# Fitting an antibody Fv to a bacterial PepSY domain-containing protein

A site that mixes hydrophobic side chains with exposed backbone poses two problems at once: a binder must cover the nonpolar surface without leaving buried polar groups unpaired. The site on this bacterial PepSY domain-containing protein was of that kind, with helical leucines beside a glycine-containing loop. All structures and binding outcomes below came from computation, and none was measured.

Target sequence: MSLLAKWCTLIMMTAALLGGPAQAADELGKDLTSTIALLGLPCGQVVRAKRLGDNDYLATCSNKMTYRVFVNAQGRVVAQKQ

Starting Fv: VH: EVQLVESGGGLVQPGGSLRLSCAASGFTLSDYYISWVRQAPGKGLEWVSVILPSGRTKYADSVKGRFTISRHNSKNTLYLQMNSLRAEDTAVYYCARFTESSAVWGQGTTVTVSS VL: DIVMTQSPSFLSASVGDRVTITCRASQGIDKYLAWYQQKPGKAPKLLIYAADNLQSGVPSRFSGSGSGTEFTLTISSLQPEDFATYYCQQLGNPLRFTFGQGTKLEIK

Folding the sequences together gives this model.
């Protein structure tokens, strides 16, 4: 398993550690913002997130860009412009 | 143009306090991981602290409990509050934006802890 | 923490030499490794990102290789301006971006 897959899991798991369901949902956007920022992609802040599946999200950024953020077949975190 | 500029370094006695600033331009500081990295005279680079877009912070063990990283988003400025300073904290302090594919460094500010 | 160990710590070489510096990670970091050059009184300059990608503006005599735990920076034909200290940095743990101890490259 790629260290990057663990890297993304660690960042995204912080949302689950911060409180109840409403705060966990709010923190998903922050975790996706942090992930997109580490990938070096322009985003600003994630303002809307939609779960497409396990480790697969659609993120809408404050700069109006949209990314699909997912773990690929090699276990790496990728973000794909939409 | 993306830029980081540190300030606030100086001479301080052991046990004293100092606050460093890092002004960012050309990008929104709260959108990125921003780190403090220091370099003692004649020594290597030592990662000190990071703040994440989420606001989560992490510290090297050598500074935990004494240093606090923070940011003021409307001023686009990062801070390092340094308390209980020791001679071994003497260094050039850099702020830096690191991503998987890039690095932006400031020019550094010098902190000297000496009686 | 992921500990980064560089070797050698000091290297003496002549202009025109092929120089190799290695960096070992205490845990697998895939290709999330950067190489920096630093000259006295200056901030570090990024040379290589993601183990083997040459940063824009860096001369093609610099190259990087490796994955997992073993990484190499190579200068194919050393130039006078390449005498500096070189650092590796891991980005495998995004909560702690630790550095190798450095390799000082000196003129022989």

Binder residues carry H: for the heavy chain or L: for the light chain, and target residues have no prefix. Numbering is sequential along each chain rather than by an antibody scheme.

In the starting model, H:Y33, L:P94 and L:F97 gathered around target L38, whose backbone was hydrogen-bonded to that of H:E100. H:Y33 also touched S34, H:P53 met A37, and H:T99 lay against G40. Each round mutated the template, meaning the best design up to that point.

## Round 1: H:P53F and L:D30N

The H:P53F and L:D30N variant was predicted to bind the target worse, and the starting design remained the template. H:P53 in CDR-H2 had rested on A37, while L:D30 in CDR-L1 had only grazed S2. The variant could not be placed reliably. A phenyl ring may have been too bulky for the proline's position against the helix, although neither mutation was tested alone.

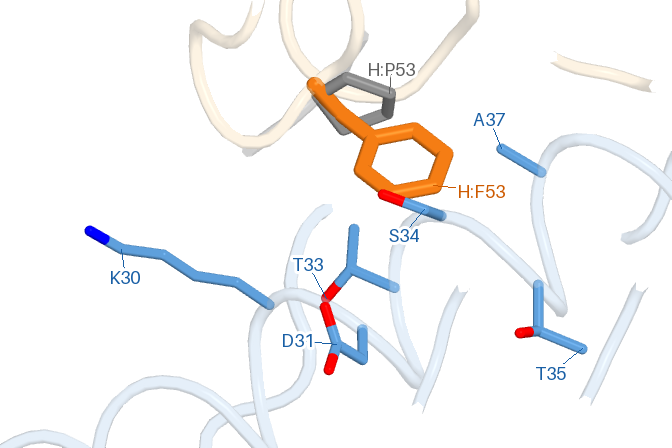
H:P53F laid onto the earlier pose near target T33, S34 and A37, with the old side chain gray, the new one orange and target residues blue. Dashes in these pictures mark polar contacts in a single prediction; the description keeps to bonds found in a majority of the models.

## Round 2: H:E100L, L:K31E and L:G92N

For H:E100L, L:K31E and L:G92N, the prediction was better binding, and this variant became the template. In CDR-H3, H:L100 kept the backbone hydrogen bond to L38 and added nonpolar contact with it. L:E31 formed a salt bridge with R76, where the like-charged lysine had found no steady partner. In CDR-L3, L:N92 settled against target L3, which glycine had scarcely reached. Any of these gains could have contributed.

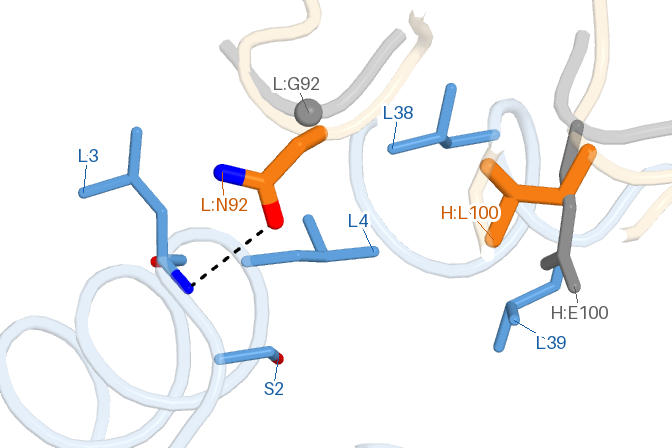
H:E100L and L:G92N with target L3, L4, L38 and L39.

## Round 3: H:L100S and L:N93M

According to the prediction, H:L100S with L:N93M made the binder far worse at holding the target, and both were discarded. H:L100 had engaged L38 through packing and a backbone bond, whereas L:N93 had merely brushed target L3. No dependable pose emerged. Small, polar serine plausibly gave up the leucine's packing, but the methionine may also have interfered.

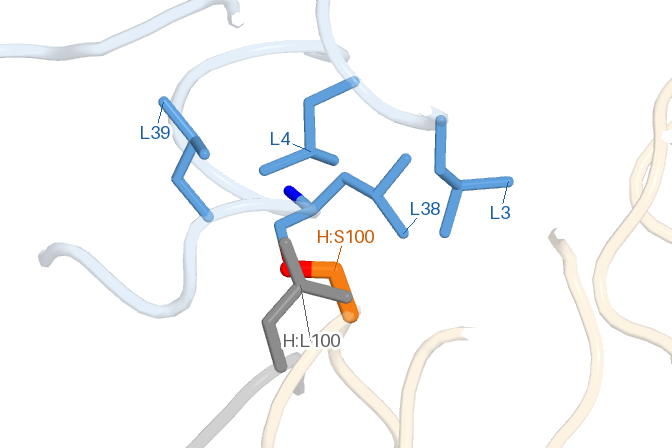
H:L100S with target L3, L4, L38 and L39.

## Round 4: L:E31Y

In the model, L:E31Y likely enhanced binding, and it was carried forward. Tyrosine gave up the salt bridge but stayed against R76 and added a hydrogen bond to the backbone of V77. An aromatic ring can lie along an arginine while its hydroxyl reaches a strand backbone. Because this mutation was made alone, it suggested that such a fit served this position better than charge pairing.

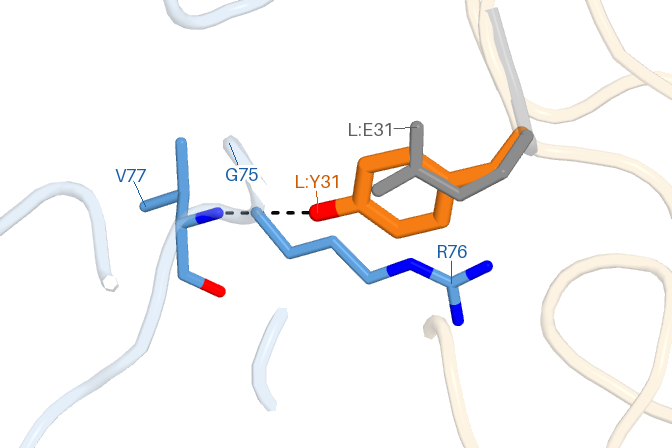
L:E31Y near target G75, R76 and V77, with the old binder laid onto the new pose.

## Round 5: H:D31M and L:P94I

The H:D31M and L:P94I variant was expected to bind worse and was set aside. In CDR-H1, H:D31 had touched P42 and hydrogen-bonded to the G44 backbone; methionine touched both residues but lost the bond. L:I94 retained the proline's contact with L38 and also reached target L3. The added nonpolar contact apparently did not repay the lost hydrogen bond, the loss of proline's rigidity, or both.

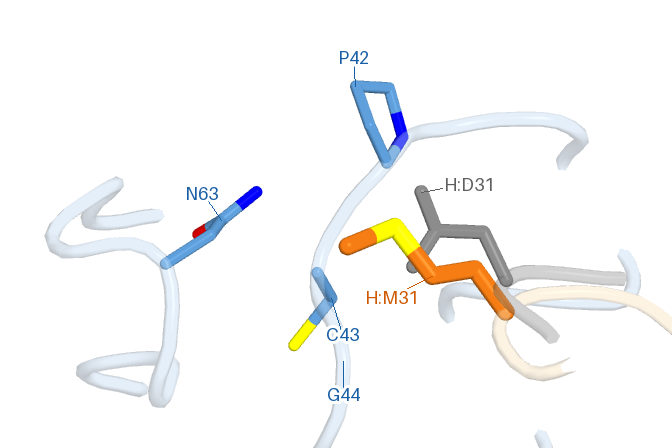
H:D31M with target P42, C43 and G44.

## Round 6: H:F98W and L:Y31T

For H:F98W with L:Y31T, the computed result was far worse binding, so the template stood. H:F98 in CDR-H3 had only skimmed L38, while L:Y31 had engaged R76 and V77. The variant had no trustworthy placement. Threonine was probably too short to replace the tyrosine, and the larger tryptophan may have crowded its own loop.

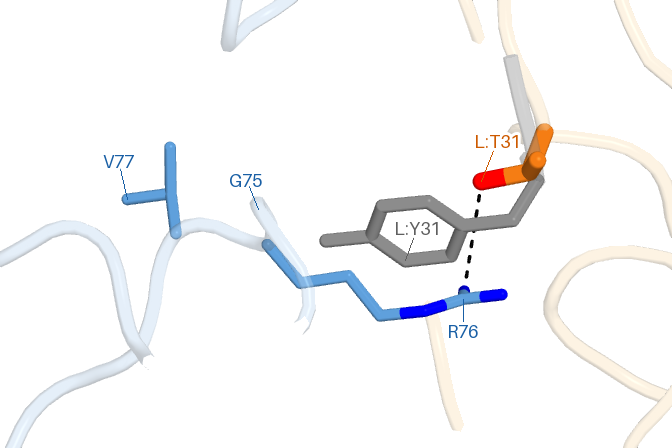
L:Y31T with target G75, R76 and V77.

## Round 7: H:T99N, L:Y31L and L:F97V

According to the prediction, H:T99N, L:Y31L and L:F97V left the binder much less able to hold the target, and none was kept. The original residues had met G40, the R76–V77 strand and L38, respectively. With the pose uncertain, the cause could only be inferred: leucine lacked the tyrosine's ring and hydroxyl, valine offered L38 less surface, and asparagine put a more polar group beside G40.

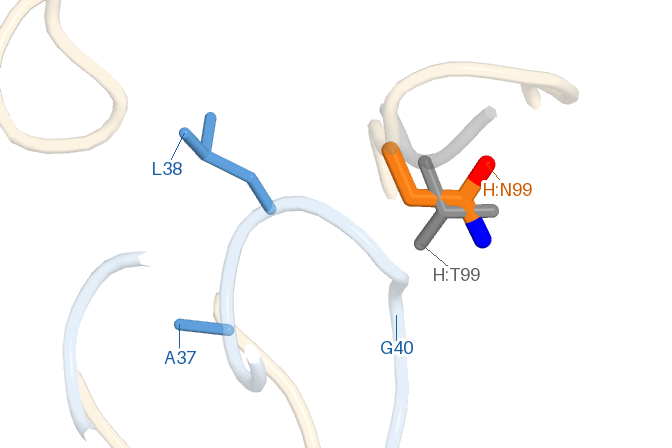
H:T99N with target A37, L38 and G40.

## Round 8: H:L100Y

Judging from the model, H:L100Y likely had little effect on binding, and leucine stayed in the template. Tyrosine preserved the backbone bond and packing at L38 and extended to L39. Elsewhere, H:Y33 gained a hydrogen bond to S34 and H:T99 reached L38. The position evidently had room for a ring, but the extra contacts brought no clear predicted benefit.

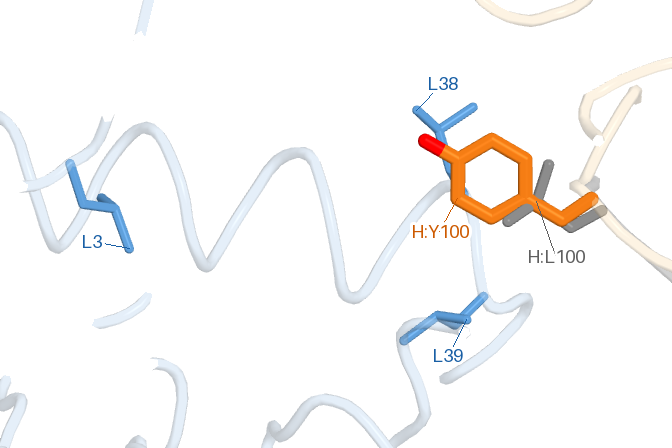
H:L100Y with target L3, L38 and L39.

## Round 9: H:Y32Q, L:Y31L and L:P94L

The variant carrying H:Y32Q, L:Y31L and L:P94L was predicted to bind far worse and was dropped. H:Y32 in CDR-H1 had covered G40, L:Y31 had held R76 and V77, and L:P94 had leaned on L38. The model found no convincing arrangement for the new complex. Removing two aromatic rings and a loop-stiffening proline may have loosened several parts of the interface at once.

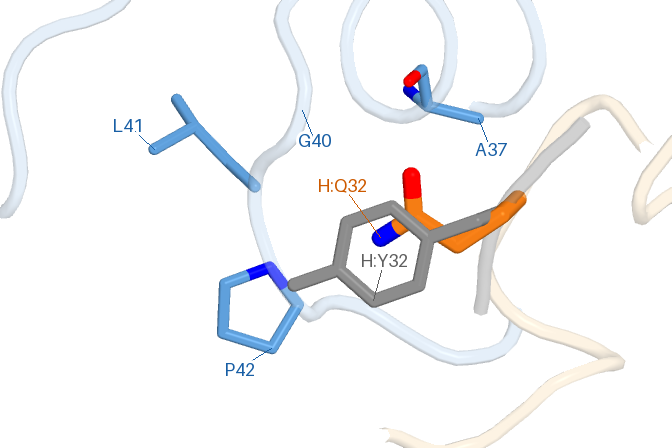
H:Y32Q with target A37, G40, L41 and P42.

## Round 10: H:Y33F

For H:Y33F, the prediction was better binding, and the mutation entered the template. This CDR-H1 ring lay against S34, A37 and L38 both before and after losing its hydroxyl. New contacts appeared elsewhere: H:Y32 reached L41, the H:P53 backbone hydrogen-bonded to Q45, and L:Y32 bonded to the backbone of target L3. A wholly nonpolar ring may have suited this largely hydrophobic helix face and let neighbouring loops settle.

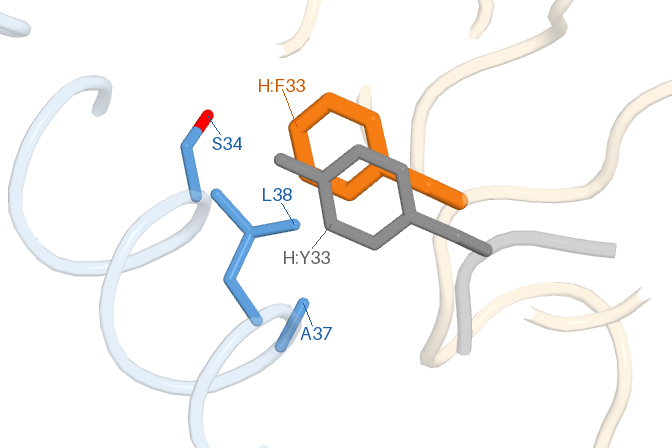
H:Y33F with target S34, A37 and L38.

## Round 11: H:R56L

According to the prediction, H:R56L made the binder neither clearly better nor worse at holding the target, and it was not adopted. Neither arginine nor leucine at this CDR-H2 position made lasting contact with the target, which was consistent with the small effect of removing the charge.

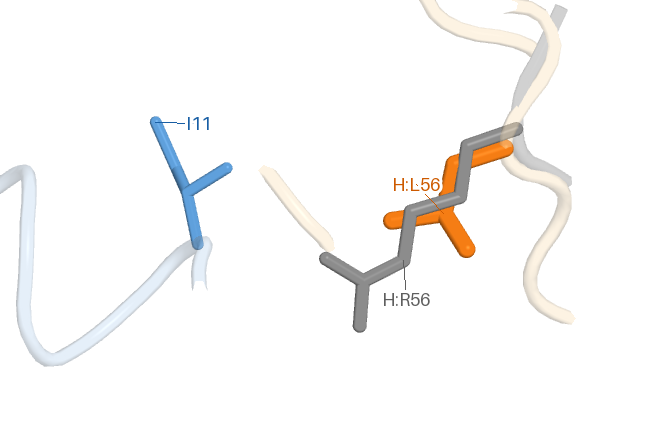
H:R56L with target I11.

## Round 12: H:F33M and H:T99K

In the model, H:F33M with H:T99K likely diminished binding greatly, leaving the template unchanged. H:F33 had spanned S34, A37 and L38, and H:T99 had sat against G40. No reliable complex was obtained. Flexible methionine may have been a poor substitute for a flat ring, or lysine may have brought an unpaired charge into a close fit.

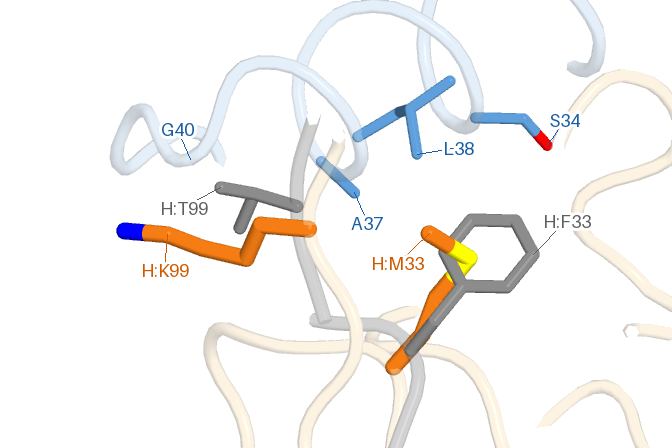
H:F33M and H:T99K with target S34, A37, L38 and G40.

## Round 13: H:L52S and H:R56S

The H:L52S and H:R56S variant was predicted to bind better and became the template. In CDR-H2, H:L52 had made only glancing contact with S34, and H:R56 had no steady partner. Neither serine engaged the target, and the hydrogen bond from L:Y32 to target L3 disappeared, so the contacts did not explain the gain. Small polar residues may simply have suited this edge of the interface.

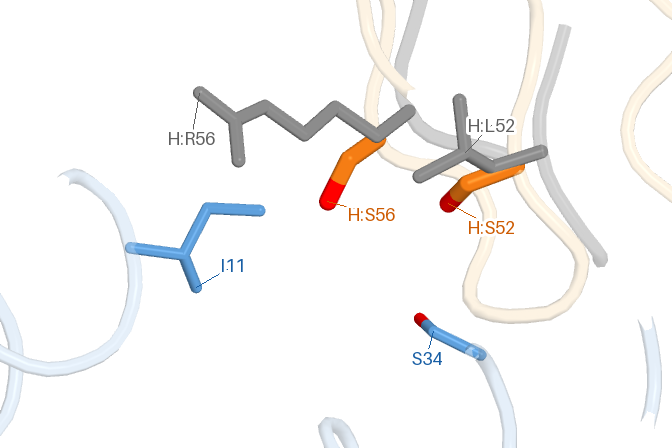
H:L52S and H:R56S with target I11 and S34.

## Round 14: H:Y32N, H:L100E and L:Y31L

For H:Y32N, H:L100E and L:Y31L, the computed outcome was far weaker binding, and all three were rejected. In the template, H:Y32 covered G40 and L41, H:L100 engaged L38, and L:Y31 still lay on R76, though no longer bonded to V77. The variant's position on the target was unresolved. Glutamate at H:100 had made the backbone bond in the starting design, so the large drop more plausibly reflected combined losses of packing.

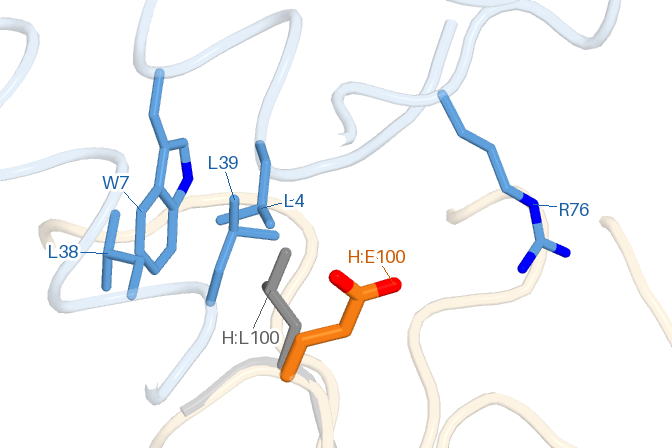
H:L100E with target L4, L38, L39 and R76.

## Round 15: H:L100F and L:Y31Q

According to the prediction, H:L100F with L:Y31Q made the binder far worse at holding the target, and the template was retained. H:F100 kept the L38 interactions and added L39, much as tyrosine had in round 8. L:Q31 hydrogen-bonded to R76 but no longer packed against it. Since a ring at H:100 had been tolerated, loss of the L:Y31 ring was the likelier cause, though it was not isolated.

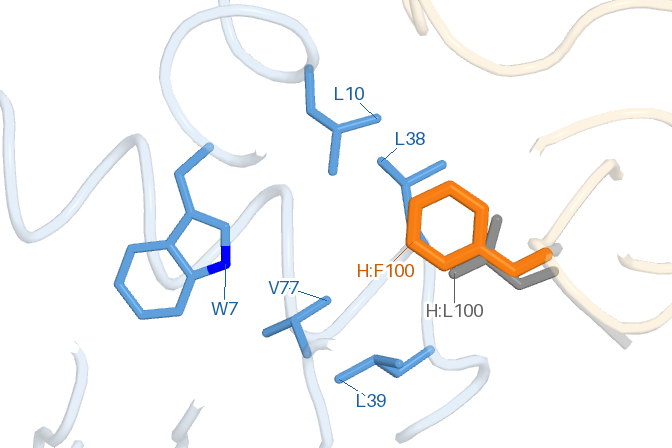
H:L100F with target W7, L38 and L39.

## Round 16: H:F33H, L:Y31P and L:L91A

Judging from the model, H:F33H, L:Y31P and L:L91A likely weakened binding sharply, and none was carried forward. The more polar H:H33 kept S34 and L38 but lost A37, while L:P31 still touched R76. Position L:91 in CDR-L3 made no steady target contact with either side chain. The binder shifted and L:F97 came away from L38, suggesting that the mutations together had disturbed the hydrophobic centre.

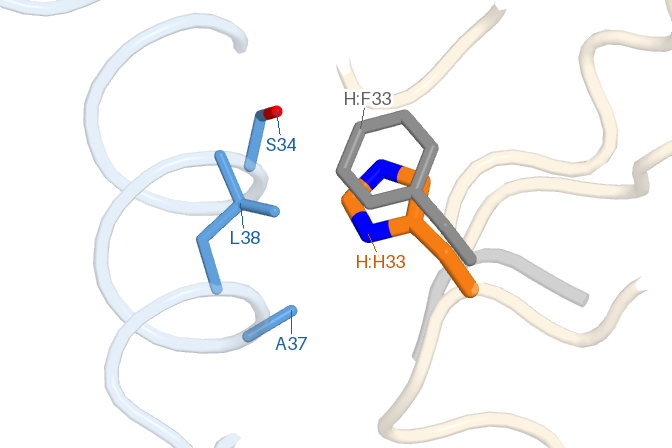
H:F33H with target S34, A37 and L38.

## Round 17: H:D31S and H:F33G

The H:D31S and H:F33G variant was expected to bind far worse and was discarded. It could not be docked with any certainty. Glycine removed the entire side chain that had covered S34, A37 and L38, probably leaving a gap. Serine may also have been too short to reproduce the aspartate's contact with P42 and bond to G44.

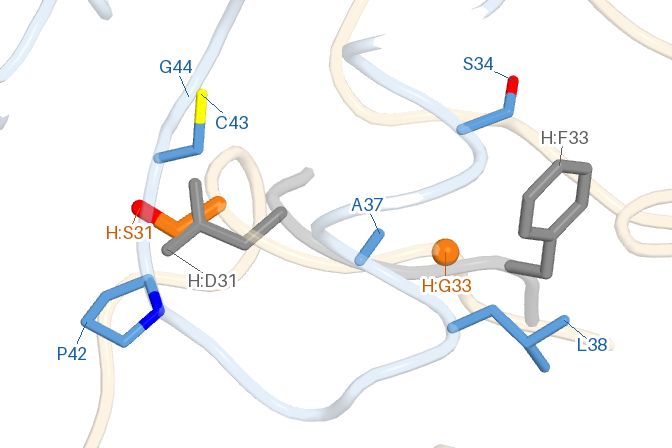
H:D31S and H:F33G with target S34, A37, L38, P42 and G44.

## Round 18: L:N93D and L:R96P

For L:N93D with L:R96P, the prediction was better binding, and both CDR-L3 mutations were kept. L:N93 had no stable contact in the template, whereas L:D93 rested against S2. Position L:96 made no steady contact before or after. Proline may have helped indirectly by constraining the loop that carried L:P94 and L:F97, but its share could not be separated from the aspartate's.

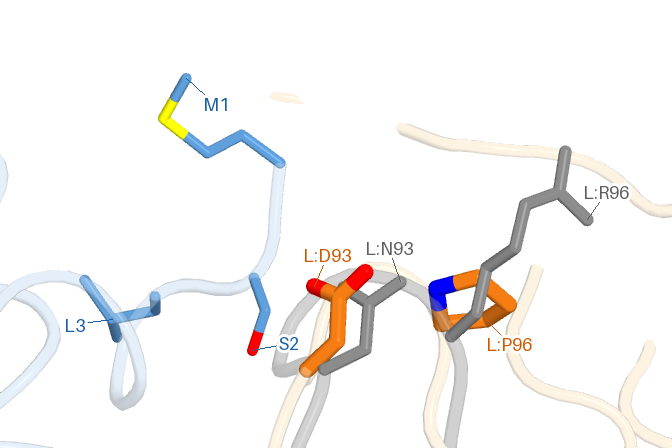
L:N93D and L:R96P with target M1, S2 and L3.

## The combined mutations

The round 18 variant was the best design overall. It combined H:Y33F, H:L52S, H:R56S, H:E100L, L:K31Y (by way of glutamate), L:G92N, L:N93D and L:R96P. It was predicted to bind far better than the starting Fv, and its interface was modelled with confidence.

Final Fv: VH: EVQLVESGGGLVQPGGSLRLSCAASGFTLSDYFISWVRQAPGKGLEWVSVISPSGSTKYADSVKGRFTISRHNSKNTLYLQMNSLRAEDTAVYYCARFTLSSAVWGQGTTVTVSS VL: DIVMTQSPSFLSASVGDRVTITCRASQGIDYYLAWYQQKPGKAPKLLIYAADNLQSGVPSRFSGSGSGTEFTLTISSLQPEDFATYYCQQLNDPLPFTFGQGTKLEIK

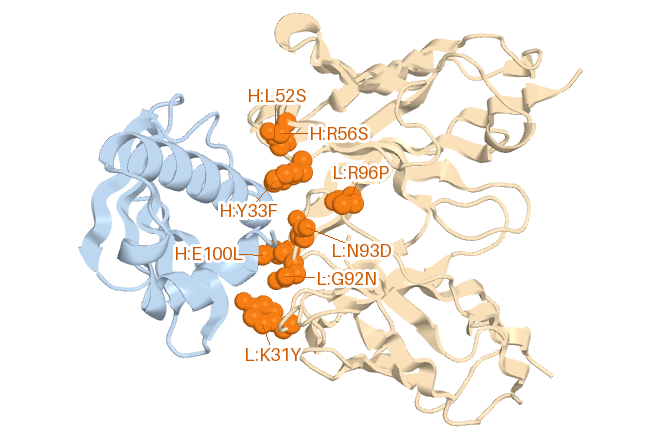
The whole final complex, with the target pale blue, the binder pale orange and side chains that differ from the start as orange spheres.

## What the predictions favored

The predictions favored a hydrophobic enclosure for target L38, built from H:F33, H:L100, L:P94 and L:F97. At H:33, phenylalanine outperformed tyrosine in a direct comparison. At H:100, leucine and tyrosine served about equally, each combining packing with a backbone bond to L38. At L:31, a tyrosine ring against R76 was preferred to a salt bridge.

Around this centre, the best design paired polar groups with the target's backbone: H:D31 with G44, H:Y32 with G40, and the L:N92 backbone with L4. Compact H:P53 and H:T99 fitted against T33 and G40, respectively. Serines at H:52 and H:56 were favored as a pair, as was L:D93 with L:P96, for less certain reasons.

The predictions argued against replacing the rings at H:32, H:33, L:31 or L:97 with smaller or more flexible residues. They also disfavored serine or glutamate at H:100, larger residues at H:53 or H:99, and loss of H:D31 or L:P94. These warnings came from combined mutations, so the firmest predicted preferences remained phenylalanine at H:33 against the target helix and tyrosine at L:31 against R76.